# A nanobody against a DUF1425 protein from Duganella

A row of β-strands is an awkward surface to bind: backbone groups need hydrogen-bond partners, greasy side chains need cover, and nearby charges need counter-charges. This site, on a DUF1425 domain-containing protein from Duganella, posed all three problems. Nothing was measured experimentally; every structure and binding effect was a computational prediction.

Target sequence: MMKKIAASLAVLCSMQGCASINVDQITPNGGLVTAARNGAAFEEIPQTQIHQRDTLVVITRLKWDPQAGSAGTHAVNWTWYEGDKVVAVRDKNMRLEASPYRMYWRMPASGFDPGHYRVVVSIDKKVIDTQDYDIIQ

Starting nanobody: QVQLVESGGGLVQPGRSLRLSCAASGYTFSESPFAWYRQAPGKQRELVASIFDDGDTYYADSVKGRFTISRDNGKNTVYLQMNSLKPEDTAVYYCNVIFRRYWGQGTQVTVSS

Numbering ran sequentially along each chain, without an antibody scheme. Every mutation was in the binder, made on and compared with the best design so far.

## Round 1: Arginine in place of Phe99

The binder's Phe99, in CDR3, lay against the target's Trp80, Val87, Ala88, Met107, Phe112 and Tyr117. Arginine was predicted to hurt binding. It formed a salt bridge with target Glu82 but sat near the like-charged Lys85 and kept only Val87, probably a poor trade for a filled hydrophobic pocket.

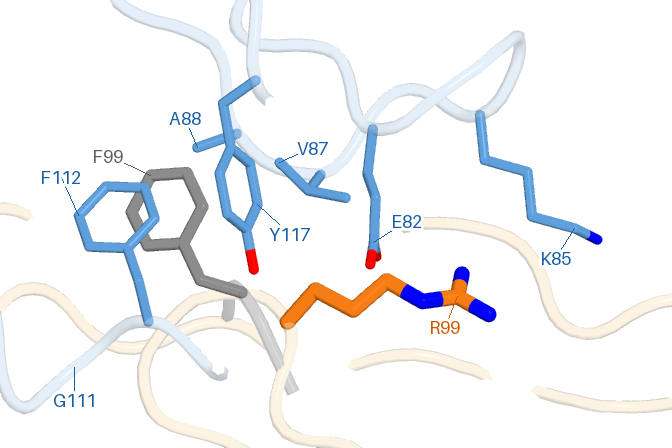
Arginine in place of Phe99 near Glu82, Lys85 and Val87, with the old side chain gray, the new orange and target residues blue. The close-ups each come from a single predicted structure, whose polar contacts are dashed; some don't hold up in repeat predictions, and the text doesn't count them.

## Round 2: Tyrosine in place of Phe99

Besides filling that pocket, Phe99 hydrogen-bonded through its backbone to target Asp113 and Tyr117. One would expect the tyrosine variant to bind far more weakly. It could not be placed reliably; perhaps the pocket had no room or partner for a hydroxyl.

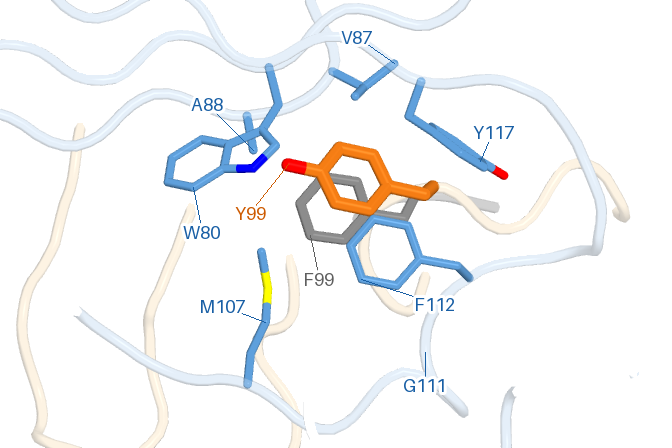
Tyrosine in place of Phe99, with target Trp80, Met107 and Phe112.

## Round 3: Arginine in place of Tyr58, tryptophan in place of Phe99

Tyr58, in CDR2, rested on target Val89 and Asp91, while Phe99 occupied the pocket. Predicted affinity fell sharply. No dependable complex emerged, and either the new charge or the larger ring could have been responsible.

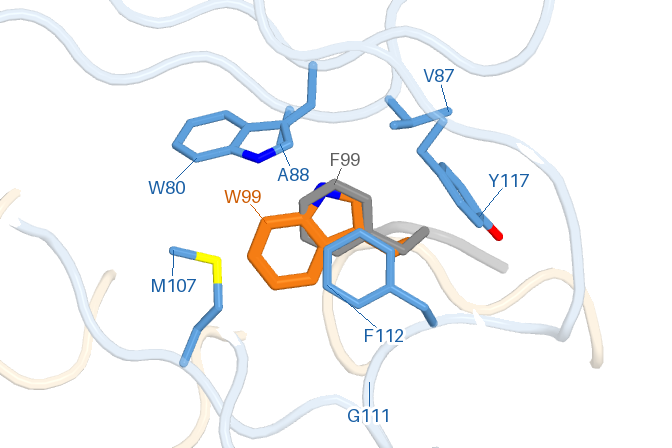
Tryptophan in place of Phe99, with target Trp80, Phe112 and Tyr117.

## Round 4: Proline in place of Ile98

Ile98, in CDR3, contacted target Ala88. Proline improved the computed affinity and was carried forward. It only grazed the target, but binder Arg100 gained contact with Phe112 and binder Tyr37 a hydrogen bond to the Val86 backbone, while a few other contacts lapsed. Proline may have stiffened the loop in a favorable shape.

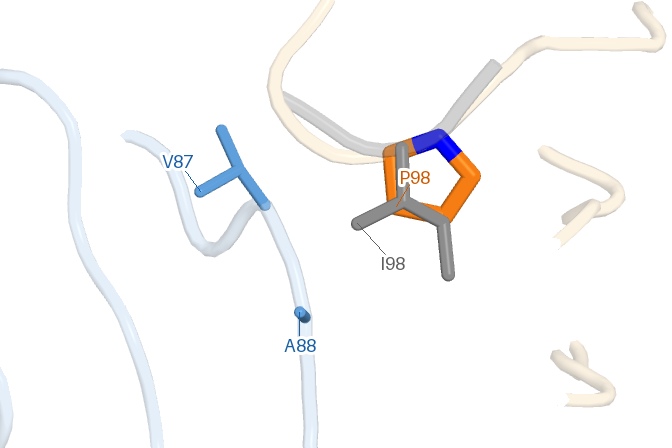
Proline in place of Ile98, beside target Val87 and Ala88.

## Round 5: Leucine in place of Phe99

Phe99 still sat among the target's aromatic residues. With leucine there, predicted binding was greatly reduced. The pose became uncertain, suggesting that hydrophobicity could not substitute for a flat ring.

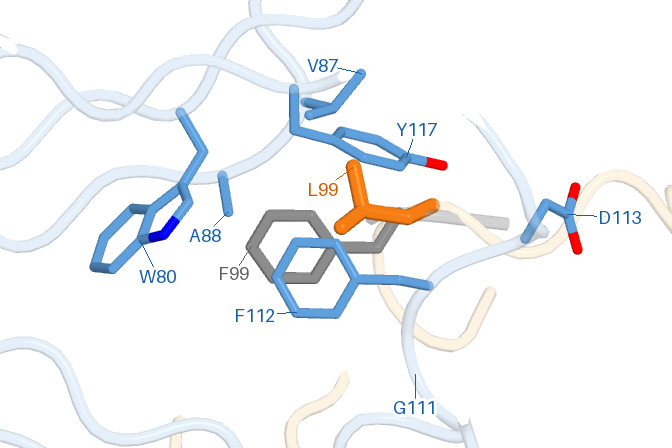
Leucine in place of Phe99, with target Trp80, Phe112 and Tyr117.

## Round 6: Serine in place of Arg101

Arg101, in CDR3, formed salt bridges with target Glu82 and Asp113. Modelled binding after the mutation was about unchanged, and arginine stayed. Serine hydrogen-bonded to Asp113 through both side chain and backbone, so the salt bridges apparently added little.

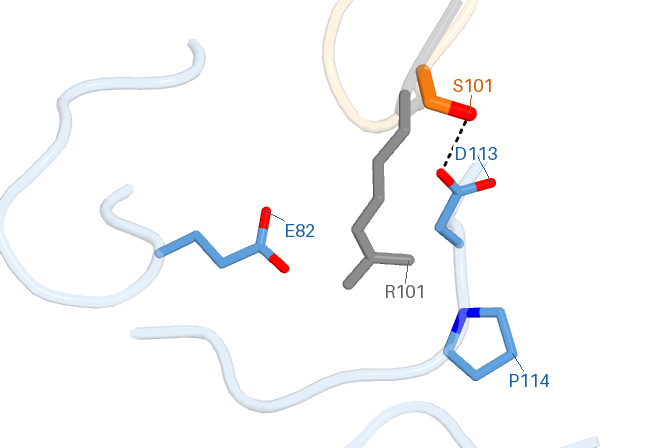
Serine in place of Arg101, near target Glu82, Asp113 and Pro114.

## Round 7: Methionine in place of Phe99

Phe99 spanned the target pocket, including Ala88 and Met107. Methionine was predicted to hurt binding badly. It kept the backbone hydrogen bonds and most neighbors but missed those two, and binder Arg100 lost its hold on Ser110 and Gly111. A flexible chain probably filled the space less well.

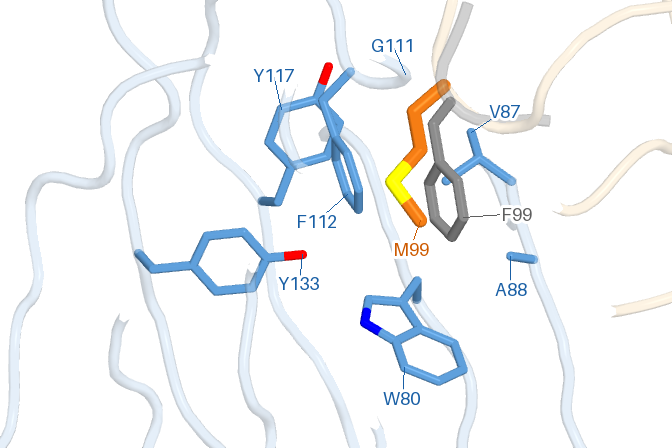
Methionine in place of Phe99, among target Trp80, Val87, Phe112 and Tyr117.

## Round 8: Leucine in place of Tyr58

Tyr58 now leaned on target Val89. One would expect the leucine variant to bind much more weakly. Leucine touched Val89 and Asp91, so local contacts did not explain the drop, although binder Tyr37 and Arg100 lost hydrogen bonds to the target backbone.

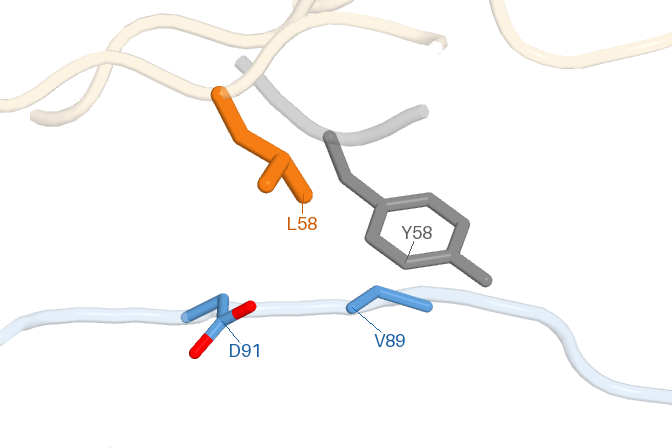
Leucine in place of Tyr58, beside target Val89 and Asp91.

## Round 9: Tyrosine in place of Phe52

Phe52, in CDR2, lay against target Arg90. Predicted affinity improved, and tyrosine was kept. It retained Arg90, added contact with Val89 and hydrogen-bonded to that residue's backbone. The hydroxyl plausibly satisfied an exposed polar group on the strand without sacrificing the ring.

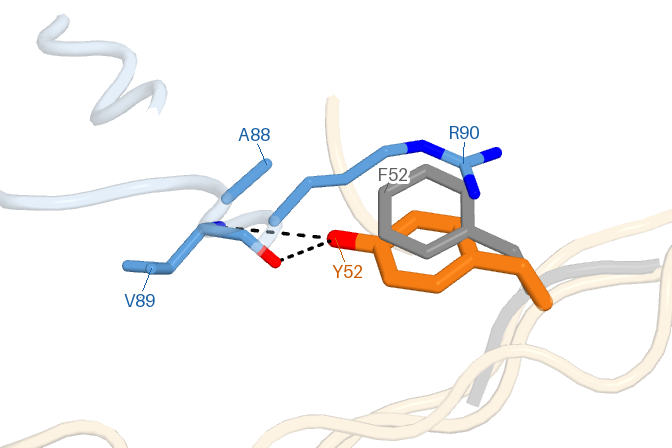
Tyrosine in place of Phe52, beside target Val89 and Arg90.

## Round 10: Lysine in place of Arg100

Arg100, in CDR3, hydrogen-bonded to the target's Ser110 backbone, touched Gly111 and Phe112, and paired with Asp113. Lysine conserved the computed affinity and was not adopted here. It reproduced all these contacts, as another long cation might.

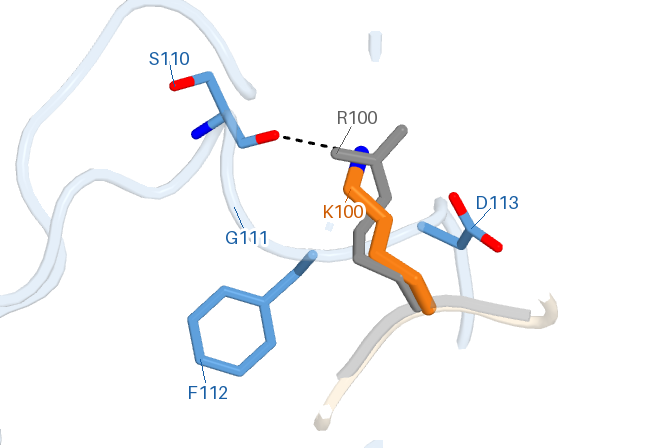
Lysine in place of Arg100, with target Ser110, Gly111, Phe112 and Asp113.

## Round 11: Arginine in place of Tyr52, leucine in place of Arg100

Tyr52 held target Val89 and Arg90, while Arg100 paired with Asp113. With both mutations, predicted binding dropped steeply. No trustworthy pose remained. Repulsion from Arg90 and loss of the salt bridge were both plausible causes.

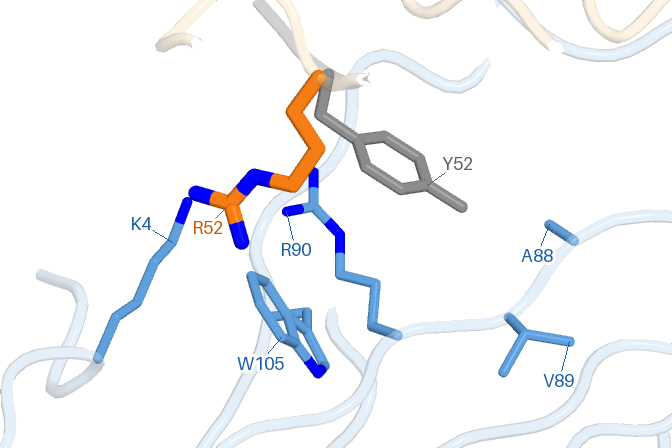
Arginine in place of Tyr52, laid onto the earlier design's pose near target Val89, Arg90 and Trp105.

## Round 12: Asparagine in place of Thr28, lysine in place of Arg100

Thr28, in CDR1, had no steady target contact; Arg100 engaged target Ser110 through Asp113. Binding was predicted to be roughly unchanged, and the pair was set aside. Asn28 also stayed clear of the target, and lysine again mimicked arginine.

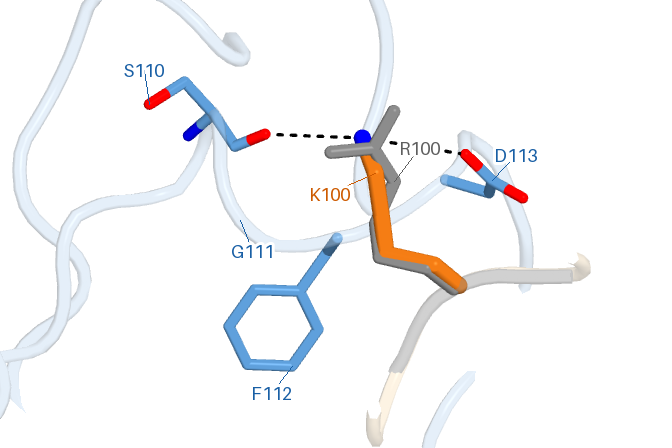
Lysine in place of Arg100, near target Ser110 and Asp113.

## Round 13: Serine in place of Tyr58, valine in place of Pro98

Tyr58 covered target Val89 and Asp91, while Pro98 skimmed Val87, Ala88 and Gly111. The pair was predicted to hurt binding severely. Ser58 hydrogen-bonded to Val89 and Asp91, and Val98 touched Ala88, but binder Asp61 lost a salt bridge to Lys125. Losing the ring, the proline's rigidity or both may have outweighed the gains.

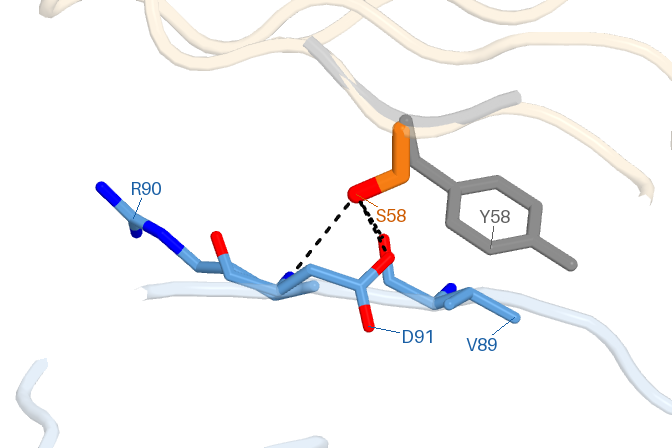
Serine in place of Tyr58, with target Val89, Arg90 and Asp91.

## Round 14: Lysine in place of Tyr52

Tyr52 bonded to the target's Val89 backbone and lay along Arg90. One would expect the lysine variant to bind far less tightly. It found no convincing pose, consistent with losing the ring and putting a cation beside Arg90.

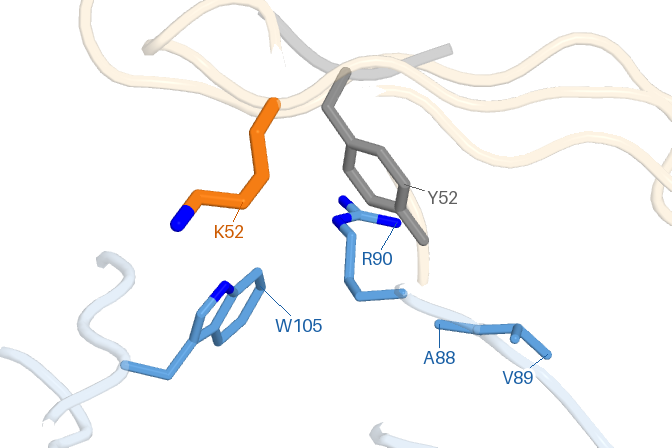
Lysine in place of Tyr52, near target Val89, Arg90 and Trp105.

## Round 15: Asparagine in place of Pro33, lysine in place of Arg100

Pro33, in CDR1, made no lasting target contact, while Arg100 paired with target Asp113. Predicted affinity rose, and both mutations were carried forward.

Lys100 kept arginine's contacts, and Asn33 made no steady ones. In the binder's framework, Gln44 gained a hydrogen bond to Asp84 and Leu47 reached Val86 and Ala88, while the Tyr37–Val86 and Asp61–Lys125 links disappeared. Since lysine alone had been neutral, Asn33 probably helped indirectly, though it was never tried alone.

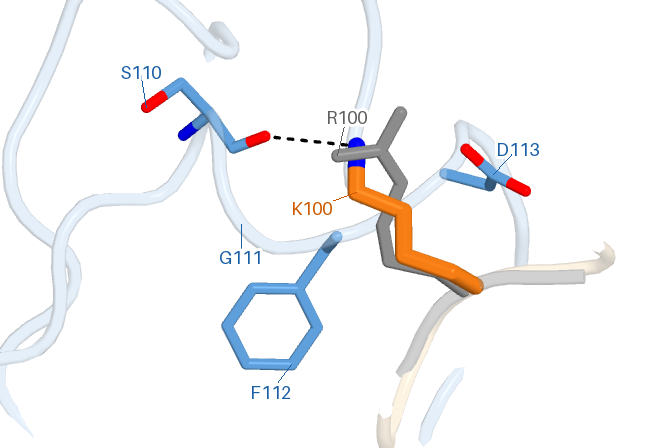
Lysine in place of Arg100, beside target Gly111, Phe112 and Asp113.

## Round 16: Histidine in place of Lys100

Lys100 reached target Ser110, Gly111, Phe112 and Asp113. Histidine greatly compromised the computed affinity. It made only a hydrogen bond to the Gly111 backbone; shorter and mostly uncharged, it presumably could not sustain the salt bridge.

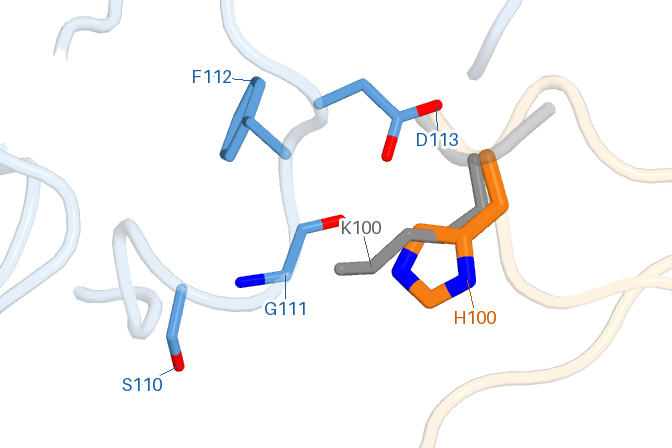
Histidine in place of Lys100, with target Gly111 and Asp113.

## Round 17: Phenylalanine in place of Tyr52, glycine in place of Asp56

Tyr52 bonded to the target's Val89 backbone, and Asp56, also in CDR2, paired with Arg90 and Lys92. With these mutations, predicted binding was much reduced. Phe52 touched Val89, Arg90 and Trp105 without the hydrogen bond, and Gly56 only brushed Asp91. Binder Asp54 picked up Lys92, apparently too little to offset the combined losses.

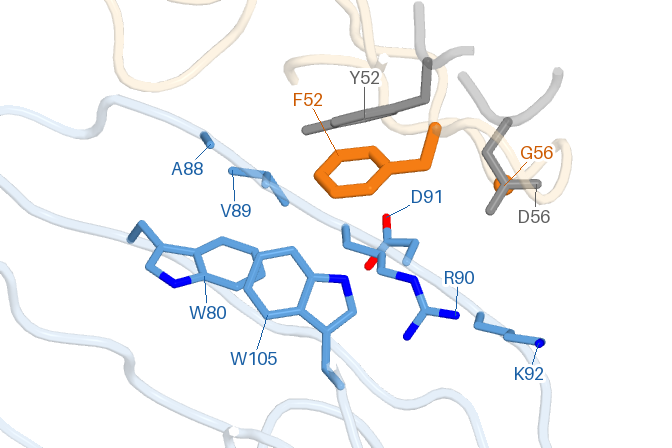
Phenylalanine in place of Tyr52 and glycine in place of Asp56, near target Val89, Arg90 and Lys92.

## Round 18: Tyrosine in place of both Phe99 and Arg101

Phe99 filled the pocket, and Arg101 bridged target Glu82 and Asp113. Modelled binding afterward was far weaker. No reliable pose emerged, as with Tyr99 alone, so little could be learned about Tyr101.

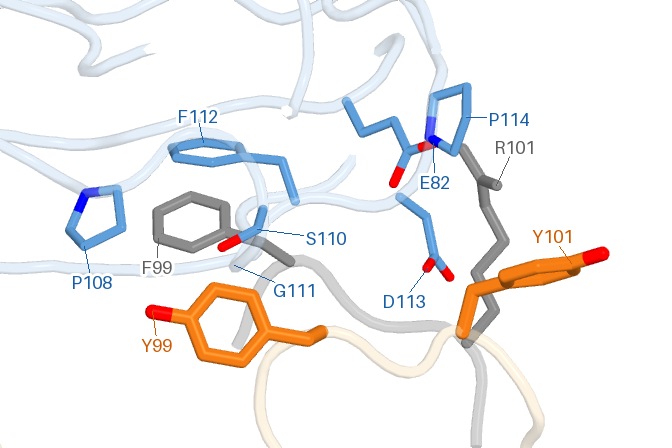
Tyrosine in place of Phe99 and Arg101, laid onto the earlier design's pose near target Glu82, Phe112 and Asp113.

## What this target wants

The best design came from round 15 and carried Asn33, Tyr52, Pro98 and Lys100. It was predicted to bind far better than the start, with a confidently modelled interface.

Final nanobody: QVQLVESGGGLVQPGRSLRLSCAASGYTFSESNFAWYRQAPGKQRELVASIYDDGDTYYADSVKGRFTISRDNGKNTVYLQMNSLKPEDTAVYYCNVPFKRYWGQGTQVTVSS

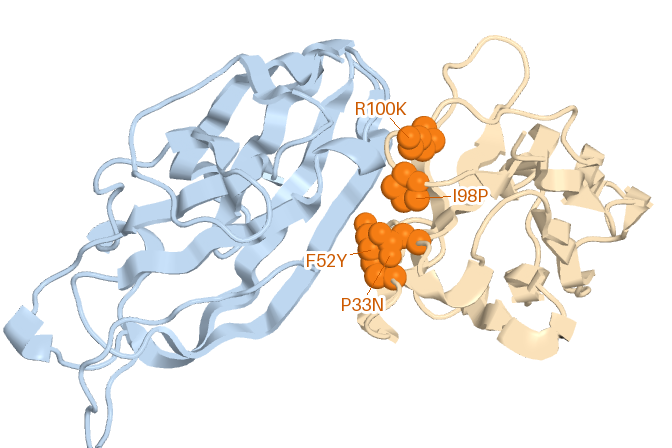
The final complex, with the target pale blue, the binder pale orange and side chains differing from the start as orange spheres.

The predictions favored phenylalanine at binder position 99, in the pocket around target Trp80, Phe112 and Tyr117, with proline before it and lysine or arginine after it to meet Asp113. Position 101 tolerated serine. Along the target strand from Val89 to Lys92, they favored tyrosines at binder 52 and 58, with aspartates at 54 and 56 facing the positive charges, although neither aspartate was tested alone. Framework Tyr37, Gln44 and Leu47 completed the interface, and asparagine at 33 seemed to help from outside it.

The predictions argued against every tested replacement of Phe99, a cation at 52, histidine at 100 and giving up the ring at 58.